Researcher: The target is a putative Se/S carrier protein-like domain-containing protein, possibly just one domain of it: MKTYYVLFPNHMNAIRLKEILTRRNYRVTIVPTPRELSASCGISLLICEEDIDDIKAIIEKKRVETLGIASIEKATCPMKD

The starting binder is an antibody Fv: VH: QVQLVQSGAEVKKPGSSVKVSCKASGGTVREYEISWVRQAPGQGLEWMGWIIPIRGTTNYAQKFQGRVIITADESSNTAYMELNSLKSEDTAVYYCAKNLADIIWPLSPPIPLILHIWGQGTMVTVSS VL: DIVLTQTPLSLPVSLGDQASISCRSSQSLLDSNGNTQLHWYLQKPGQSPKLLIYKVSNRASGVPDRFSGSGSGTDFTLKISRVEAEDLGVYFCSQSLNSDSLTFGAGTKLELK

Co-folded model of the target and the binder:
């Protein structure tokens, strides 16, 4: 099962995007950046695969600075249940 | 599960070219970072370069600049490595290898090179 | 270029022995994100290389816990607590400090006495 992460240059952009996505009822979680990935910021957003296209569009429209989206083999999306 | 299957062994003359294929299954080559690594008989491993198809970028080791071309064809789910102007010292097994993490949307900067899934290798022999 | 020096080049063992393989880098492998980009691969006879350990001490999926990695800066060690027949082959350390290049050590051949 793949897990998907938005990576950031700094934590301010991670918090900003989390707030935007939470207001739009996307399930997102701030997590430590996984050991398999390397980013200048030590936190990332764990996102659901089904939301990727919507989240890309929001990142571009709101001009949130990100390093991109990566995936690794891990646990599922952070949805509870 | 992800697998990389390479084309068969080749025998080439000096001065010619070789193009080795690396077909992915269990995933999409567009989302991979694919490196090429060679190993001369009885020798160690030598990294040649990588391609990141989703970003449209390549990077080559200095030693191979001008002689190596790494490409990917998303429709056939296949990466390629072409080595030109072959010499006898290019006799080696050539491997493709997929990085540990997949790239879903182009990253800046690239993610670390940690080679997880390897092809079976392709023997290329250069002799006159 | 970053040079990785492995010692020993050949390591004869009996099954059940502990084994220790050293990798020394010509410069620090700590990147600007706080990660140390030193990795270990095993190439069994007639096979492709296989990732064992990444970023000094993280075991790849399916790698037994008898394998452990340690070190920092320029000095790194791979240990095998009890060598089994399936562990025989050539061990390579590698570095990917700047994500735009990769180099390997010369290898350490783990073989039966």
């Amino acid at each position: 099962m793949k897990t998907y992460y938005v990576l950031f240059p700094n934590h301010m952009n991670a918090i900003r995007l989390k707030e935007i996505l939470t207001r739009r009822n996307y399930r997102v979680t701030i997590v430590p950046t996984p050991r398999e990935l390397s980013a200048s910021c030590g936190i990332s957003l764990l996102i659901c695969e089904e939301d990727i296209d919507d989240i890309k569009a929001i990142i571009e429209k709101k001009r949130v600075e990100t390093l991109g989206i990566a995936s690794i083999e891990k646990a599922t999306c952070p949805m509870k249940d | 599960q992800v697998q990389l299957v390479q084309s068969g062994a080749e025998v080439k003359k000096p001065g010619s070219s070789v193009k080795v294929s690396c077909k992915a299954s269990g995933g999409t080559v567009r989302e991979y970072e694919i490196s090429w690594v060679r190993q001369a008989p009885g020798q160690g491993l030598e990294w040649m370069g990588w391609i990141i198809p989703i970003r449209g970028t390549t990077n080559y080791a200095q030693k191979f600049q001008g002689r190596v071309i790494i490409t990917a064809d998303e429709s056939s789910n296949t990466a390629y490595m072409e080595l030109n102007s072959l010499k006898s010292e290019d006799t080696a097994v050539y491997y493709c290898a997929k990085n540990l993490a997949d790239i879903i949307w182009p990253l800046s900067p690239p993610i670390p090179l940690i080679l997880h899934i390897w092809g079976q290798g392709t023997m290329v022999t250069v002799s006159s | 270029d970053i040079v990785l020096t492995q010692t020993p080049l050949s390591l004869p063992v009996s099954l059940g022995d502990q084994a220790s393989i050293s990798c020394r880098s010509s410069q620090s492998l700590l990147d600007s994100n706080g990660n140390t980009q030193l990795h270990w691969y095993l190439q069994k006879p007639g096979q492709s290389p296989k990732l064992l350990i990444y970023k000094v001490s993280n075991r790849a999926s399916g790698v037994p816990d008898r394998f452990s990695g340690s070190g920092s800066g320029t000095d790194f060690t791979l240990k095998i607590s009890r060598v089994e027949a399936e562990d025989l082959g050539v061990y390579f350390c590698s570095q990917s400090l700047n994500s735009d290049s990769l180099t390997f050590g010369a290898g350490t051949k783990l073989e039966l006495k």

Where do they meet?

Modeller: All the structures and binding effects here come from structure prediction, not from laboratory measurement. Numbering is sequential along each chain, and binder residues are marked heavy or light.

CDR-H3 runs along a target strand, where heavy D102, I104, W105 and S108 form backbone hydrogen bonds with the stretch from target L67 to S71. Heavy I104 nestles among target Y4, I52, I69, A70 and S71, while heavy W105 lies against target K56, I59, E60 and I69. Heavy E31 and D102 form salt bridges with target K2. The light chain meets the target loop from R35 to S40.

The starting design is the first template, and each round edits the best design so far.

Researcher: What happens with heavy L107E and light N58S?

Modeller: Predicted affinity decreases, so the template stays. Heavy L107 in CDR-H3 rests against target G68, I69 and A70, whereas glutamate only grazes the strand, and heavy S108 loses its backbone bond to target L67. Light S58 in CDR-L2 keeps the hydrogen bond to target R35 but not the packing. A charge probably suits this nonpolar strand poorly, though either edit could be responsible.

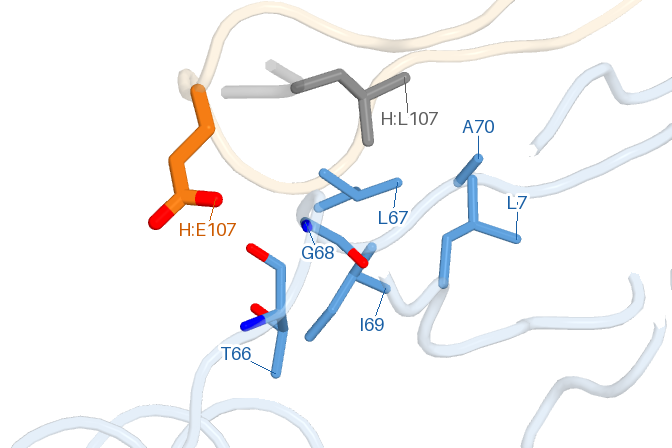
Heavy L107E near target G68, I69 and A70, with the old side chain gray, the new one orange and target residues blue. In every panel, a dashed line is a polar contact in that particular model; only those that persist from model to model count as bonds in the text.

Researcher: And heavy P112S with light Y54L?

Modeller: The modelled interaction is about as strong as before, and neither edit is kept. Serine loosens the contact between heavy 112, in CDR-H3, and target S38. Leucine at light 54, a framework position, retains target E36 but lets go of R35. Meanwhile heavy L107 gains contact with target L67, which may offset these losses.

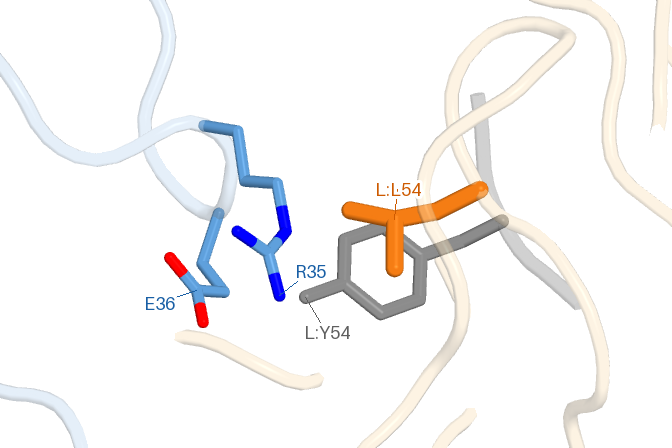
Light Y54L beside target R35 and E36.

Researcher: What about heavy A101Y, P106D and S108N?

Modeller: This combination is predicted to bind better and becomes the template. Heavy A101 hardly reaches the target, while the larger tyrosine lies against target E36, L37 and A70. Heavy D106 makes no lasting contact where proline made little. Heavy N108 gives up the backbone bond to target L67, and heavy L107 takes it over. Filling space at heavy 101 plausibly helps, but these CDR-H3 edits are not separated.

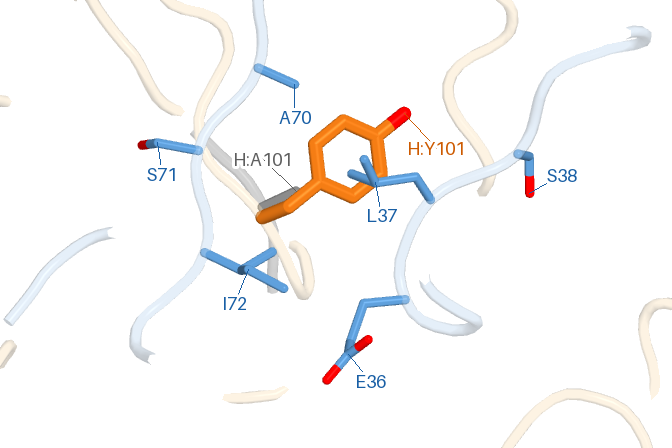
Heavy A101Y near target E36, L37 and A70.

Researcher: How do heavy I103S, light N33V and light Y54R fare?

Modeller: They are predicted to destabilize the complex greatly and are dropped. In the template, heavy I103 only brushes target I69, light N33 in CDR-L1 sits against target A39 and S40, and light Y54 covers target R35 and E36. The variant cannot be placed reliably on the target, so contacts cannot tell us which edit does the harm.

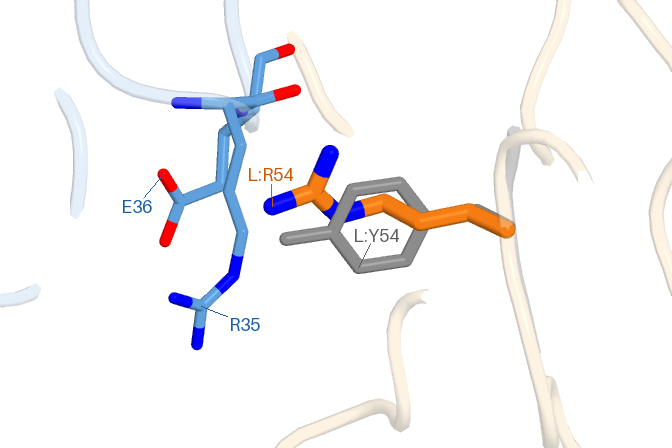
Light Y54R near target R35 and E36, with the variant laid onto the earlier design's pose.

Researcher: Suppose light Y54R comes with heavy L100I instead?

Modeller: Predicted affinity falls sharply, and the template stands. Heavy 100 shifts from target E36 to I72, and heavy L107 loses its backbone bond to target L67. Light R54 forms a salt bridge with target E36 but loses R35, whose positive charge may repel it. The arginine is common to this round and the previous one, making it a suspect. A new salt bridge does not guarantee a better interface.

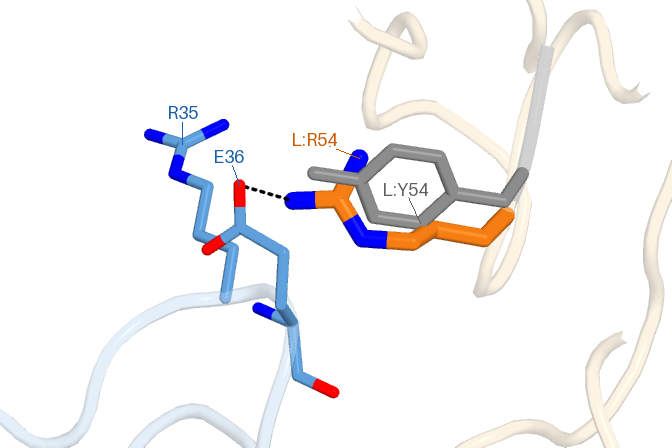
Light Y54R beside target R35 and E36.

Researcher: What do heavy P109D and P110R do?

Modeller: The modelled interaction gets much weaker, so both prolines stay. Aspartate still contacts target L67, but arginine loses the contact heavy P110 has with target S38. Heavy L107 also comes away from target T66 and L67. Swapping rigid, nonpolar residues for charged ones may reshape CDR-H3, and it puts a charge against a target leucine.

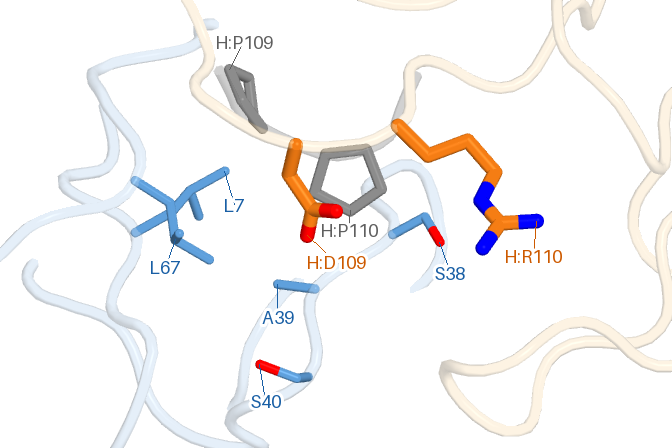
Heavy P109D and P110R near target L7, S38 and L67.

Researcher: And heavy I104M with light N35I?

Modeller: That variant is predicted to bind far worse and is set aside. It has no trustworthy placement, so I can only reason from the template. Heavy I104 fills the largely hydrophobic patch around target Y4, I52 and I69, whereas light N35 in CDR-L1 just skims target S38. Losing the branched isoleucine seems the likelier cause, though the light edit may contribute.

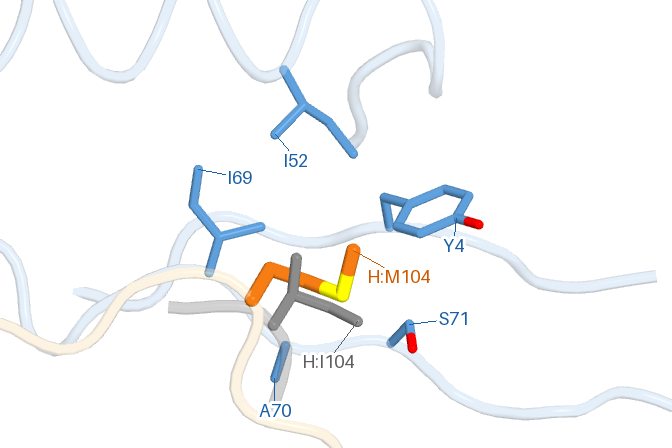
Heavy I104M among target Y4, I52, I69, A70 and S71.

Researcher: What does heavy L113F do alone?

Modeller: It is predicted to destabilize the complex, so leucine stays. Neither side chain makes lasting contact with the target, which suggests an indirect effect on the shape of CDR-H3. Heavy I111 gains contact with target L37 and S38, but heavy Y101 loses target A70, and heavy L107 loses target T66 and its backbone bond to target L67.

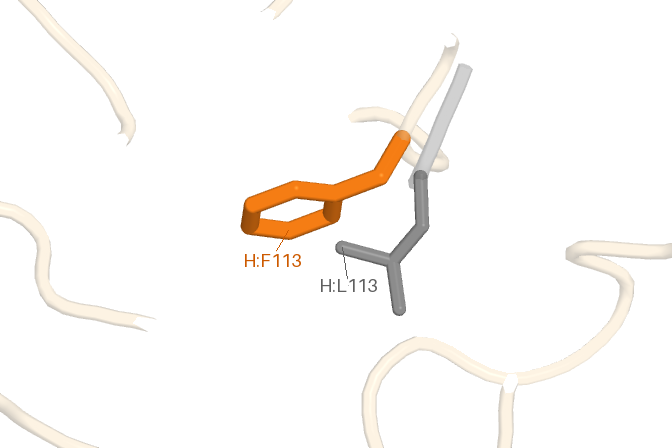
Heavy L113F, with no target residue close enough to be drawn.

Researcher: And heavy I104Y alone?

Modeller: Predicted affinity decreases steeply, and the edit is discarded. The variant has no dependable bound arrangement, and here a single edit is responsible. Tyrosine is probably too bulky for the space isoleucine occupies between target Y4, I52 and I69, and it may also disrupt the backbone bond to target I69.

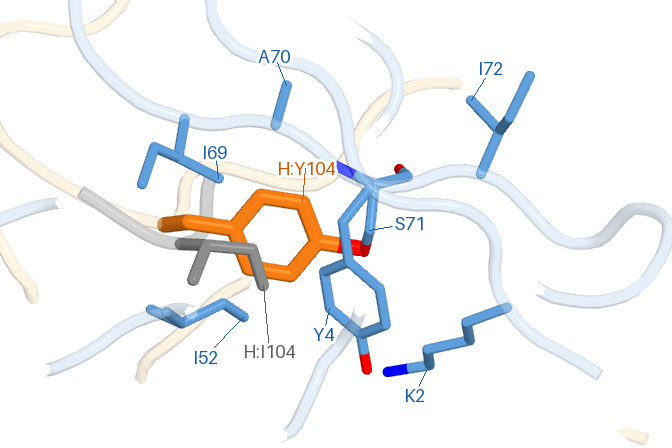
Heavy I104Y near target Y4, I52 and I69, with the variant laid onto the earlier design's pose.

Researcher: What about light Y54F?

Modeller: It is predicted to stabilize the complex and joins the template. Both rings lie against target R35 and E36, so the contacts don't explain the gain. The chemical difference is the hydroxyl, which may cost more to strip of water than it returns at this interface.

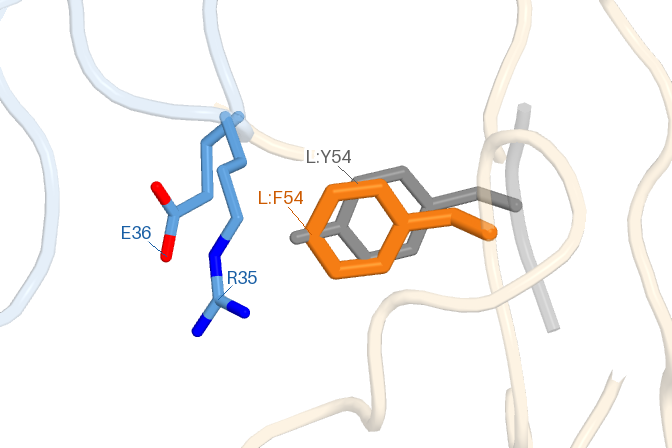
Light Y54F beside target R35 and E36.

Researcher: How does the round with heavy Y101L, heavy P110H and light N35S go?

Modeller: The modelled interaction gets weaker, and none is carried forward. Leucine at heavy 101 keeps target L37 but misses A70 and I72, which tyrosine reaches in this template. Histidine at heavy 110 preserves contact with target S38, while the shorter serine at light 35 loses its hydrogen bond to that residue. Reduced reach at heavy 101 or light 35 could account for the result.

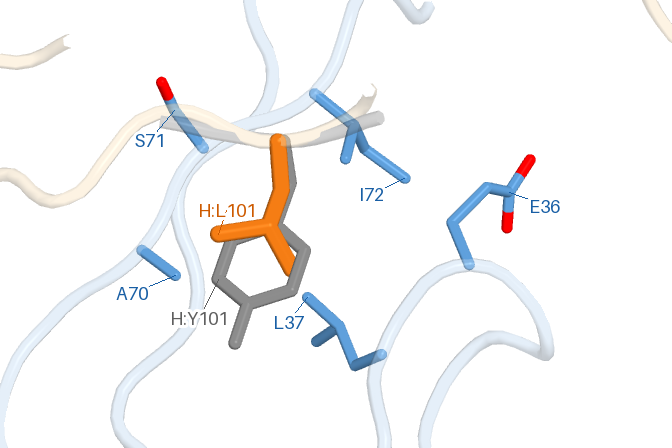
Heavy Y101L near target L37, A70 and I72.

Researcher: And heavy W105M, L107Y and P109L?

Modeller: Together they are predicted to bind much worse, leaving the template as it is. They replace the tryptophan that spans the target helix and strand, the leucine lying along target T66 to G68, and the proline against target L67. No reliable complex emerges. Losing the broad tryptophan ring is a plausible cause, but the edits can't be judged individually.

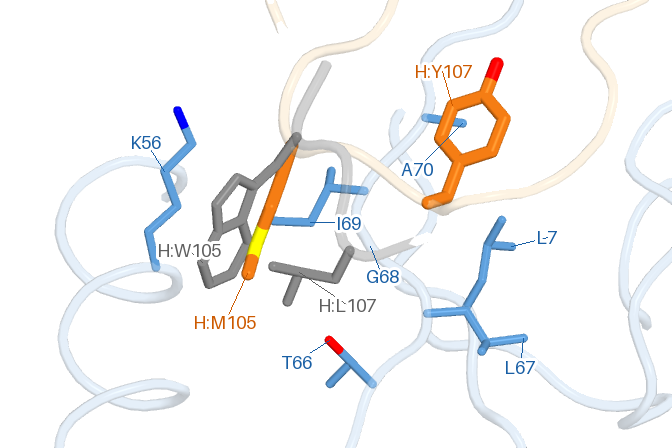
Heavy W105M and L107Y near target K56, L67, G68 and I69.

Researcher: What comes of heavy P109I and P112Y?

Modeller: Predicted affinity increases greatly, and this becomes the template. Where heavy P109 meets only target L67, isoleucine also reaches target L7 and G68 and forms a backbone hydrogen bond with L67. Unlike proline, it has a backbone NH to donate. Heavy N108 also gains a backbone bond to target L67, and heavy Y112 lies against target S38 as proline did. These changes apparently outweigh losses such as heavy P110's contact with target S38, though the credit belongs to the pair.

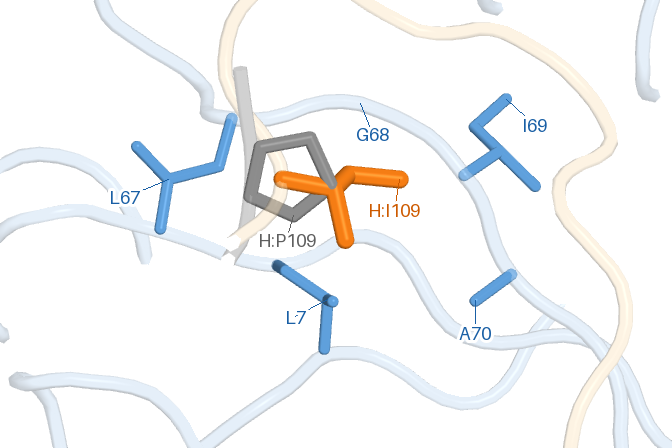
Heavy P109I near target L7, L67 and G68.

Researcher: What does heavy L100I do by itself?

Modeller: Predicted binding is essentially unchanged, and leucine stays. Either isomer rests against target E36. This points to light Y54R as the damaging edit in their earlier pairing, although the template has changed since.

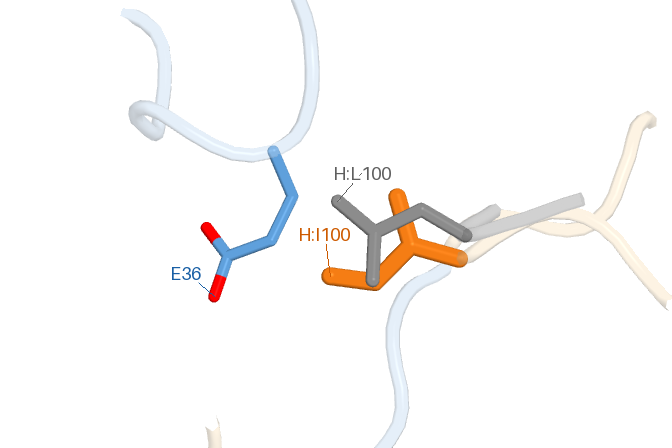
Heavy L100I beside target E36.

Researcher: And light N33G?

Modeller: Predicted affinity holds about level, so the edit isn't adopted. Glycine removes the side chain, and the contact with target A39 and S40 goes with it. That contact seems to contribute little.

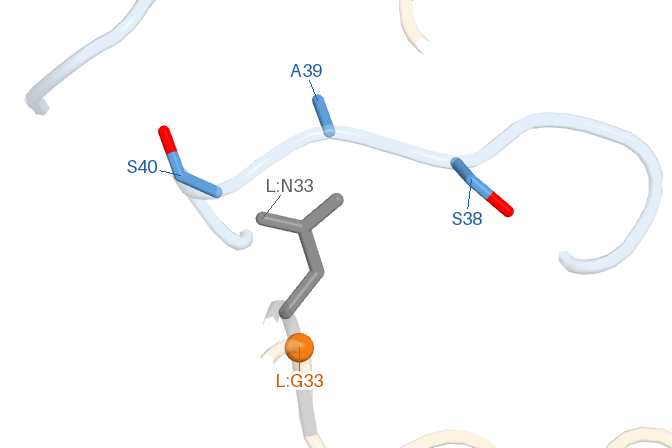
Light N33G near target S38, A39 and S40.

Researcher: How about heavy N108G?

Modeller: It is predicted to bind about equally well, and the template keeps asparagine. Both residues hydrogen bond to target L67 through the backbone, which likely explains why the side chain is dispensable.

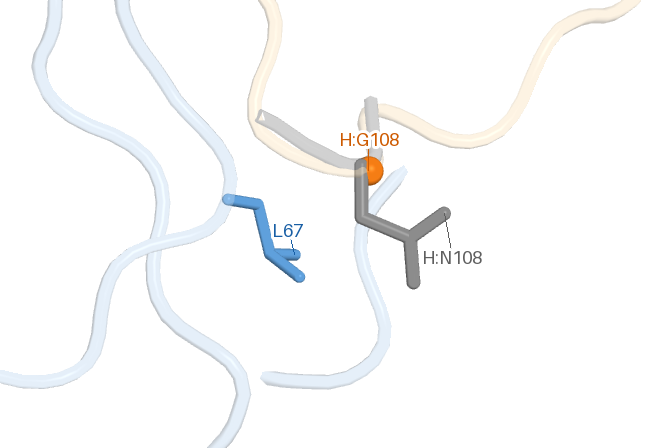
Heavy N108G beside target L67.

Researcher: What happens with heavy D106P, heavy P110S and light F54A?

Modeller: The modelled interaction becomes far weaker, and all are dropped. The variant's position on the target is uncertain. In the template, heavy D106 and P110 make only glancing contact, while light F54 covers target R35 and E36. Removing that ring is the most obvious loss, but moving prolines around CDR-H3 could also distort it.

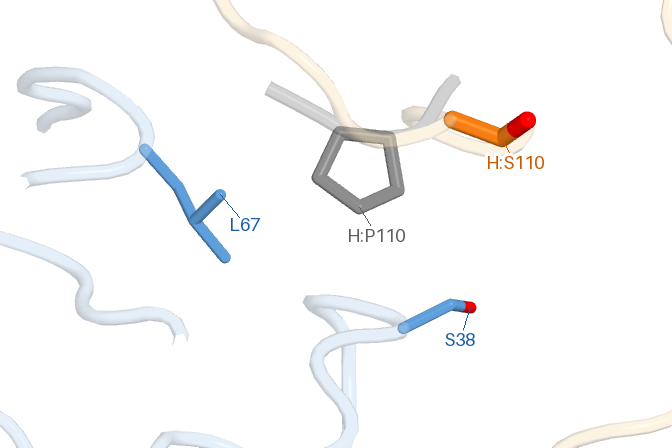
Heavy P110S near target S38 and L67.

Researcher: And heavy N108S with Y112P?

Modeller: These reversions are predicted to destabilize the complex severely and aren't kept. Heavy S108 retains the backbone bond to target L67, but proline at heavy 112 loses target S38, and heavy L107 loses target T66. Since heavy 108 tolerates glycine, the missing tyrosine is the likelier cause.

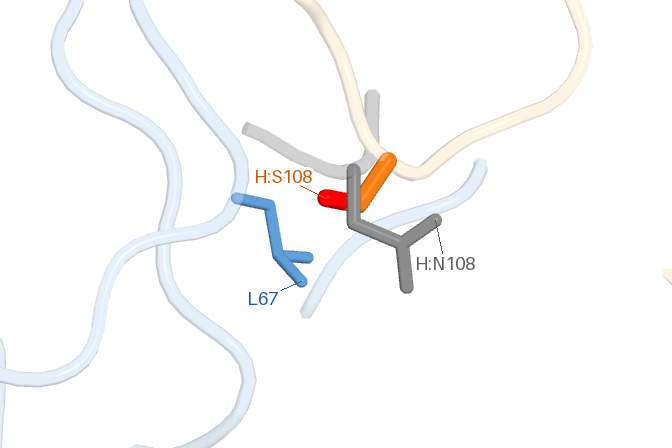
Heavy N108S beside target L67.

Researcher: Which design is best overall?

Modeller: The one carrying heavy A101Y, P106D, S108N, P109I and P112Y with light Y54F, which is predicted to bind far better than the start and has a confidently modelled interface: VH: QVQLVQSGAEVKKPGSSVKVSCKASGGTVREYEISWVRQAPGQGLEWMGWIIPIRGTTNYAQKFQGRVIITADESSNTAYMELNSLKSEDTAVYYCAKNLYDIIWDLNIPIYLILHIWGQGTMVTVSS VL: DIVLTQTPLSLPVSLGDQASISCRSSQSLLDSNGNTQLHWYLQKPGQSPKLLIFKVSNRASGVPDRFSGSGSGTDFTLKISRVEAEDLGVYFCSQSLNSDSLTFGAGTKLELK

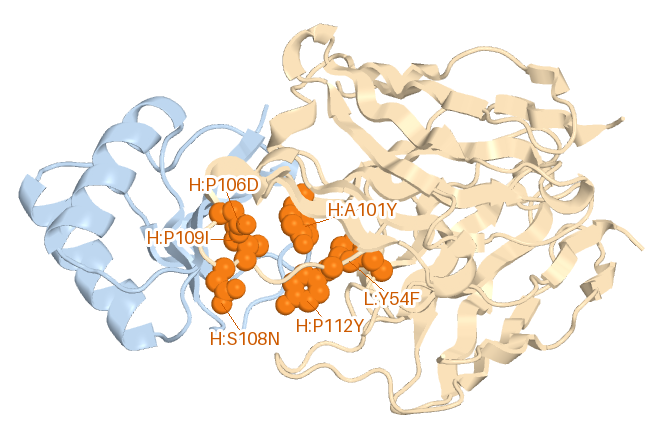
The whole final complex, with the target pale blue, the binder pale orange and side chains that differ from the start as orange spheres.

Researcher: So what does this target want from a binder?

Modeller: The predictions favor a CDR-H3 that pairs its backbone with target L67, I69 and S71 and covers that strand with hydrophobic side chains: isoleucine at heavy 104, the clearest case, and probably tryptophan at heavy 105, leucine at heavy 107 and isoleucine at heavy 109. Acidic heavy E31 and D102 pair with target K2, though neither is varied.

Along the target loop from R35 to S38, they favor aromatic rings: phenylalanine at light 54 and, on evidence from combined edits, tyrosine at heavy 101 and 112. Polar light N35, K55 and N58 supply hydrogen bonds there. Heavy 100, heavy 108 and light 33 allow some freedom.

They argue against larger rings at heavy 104 and 113 and, less directly, against charges at heavy 107, 109 and 110 and arginine or alanine at light 54.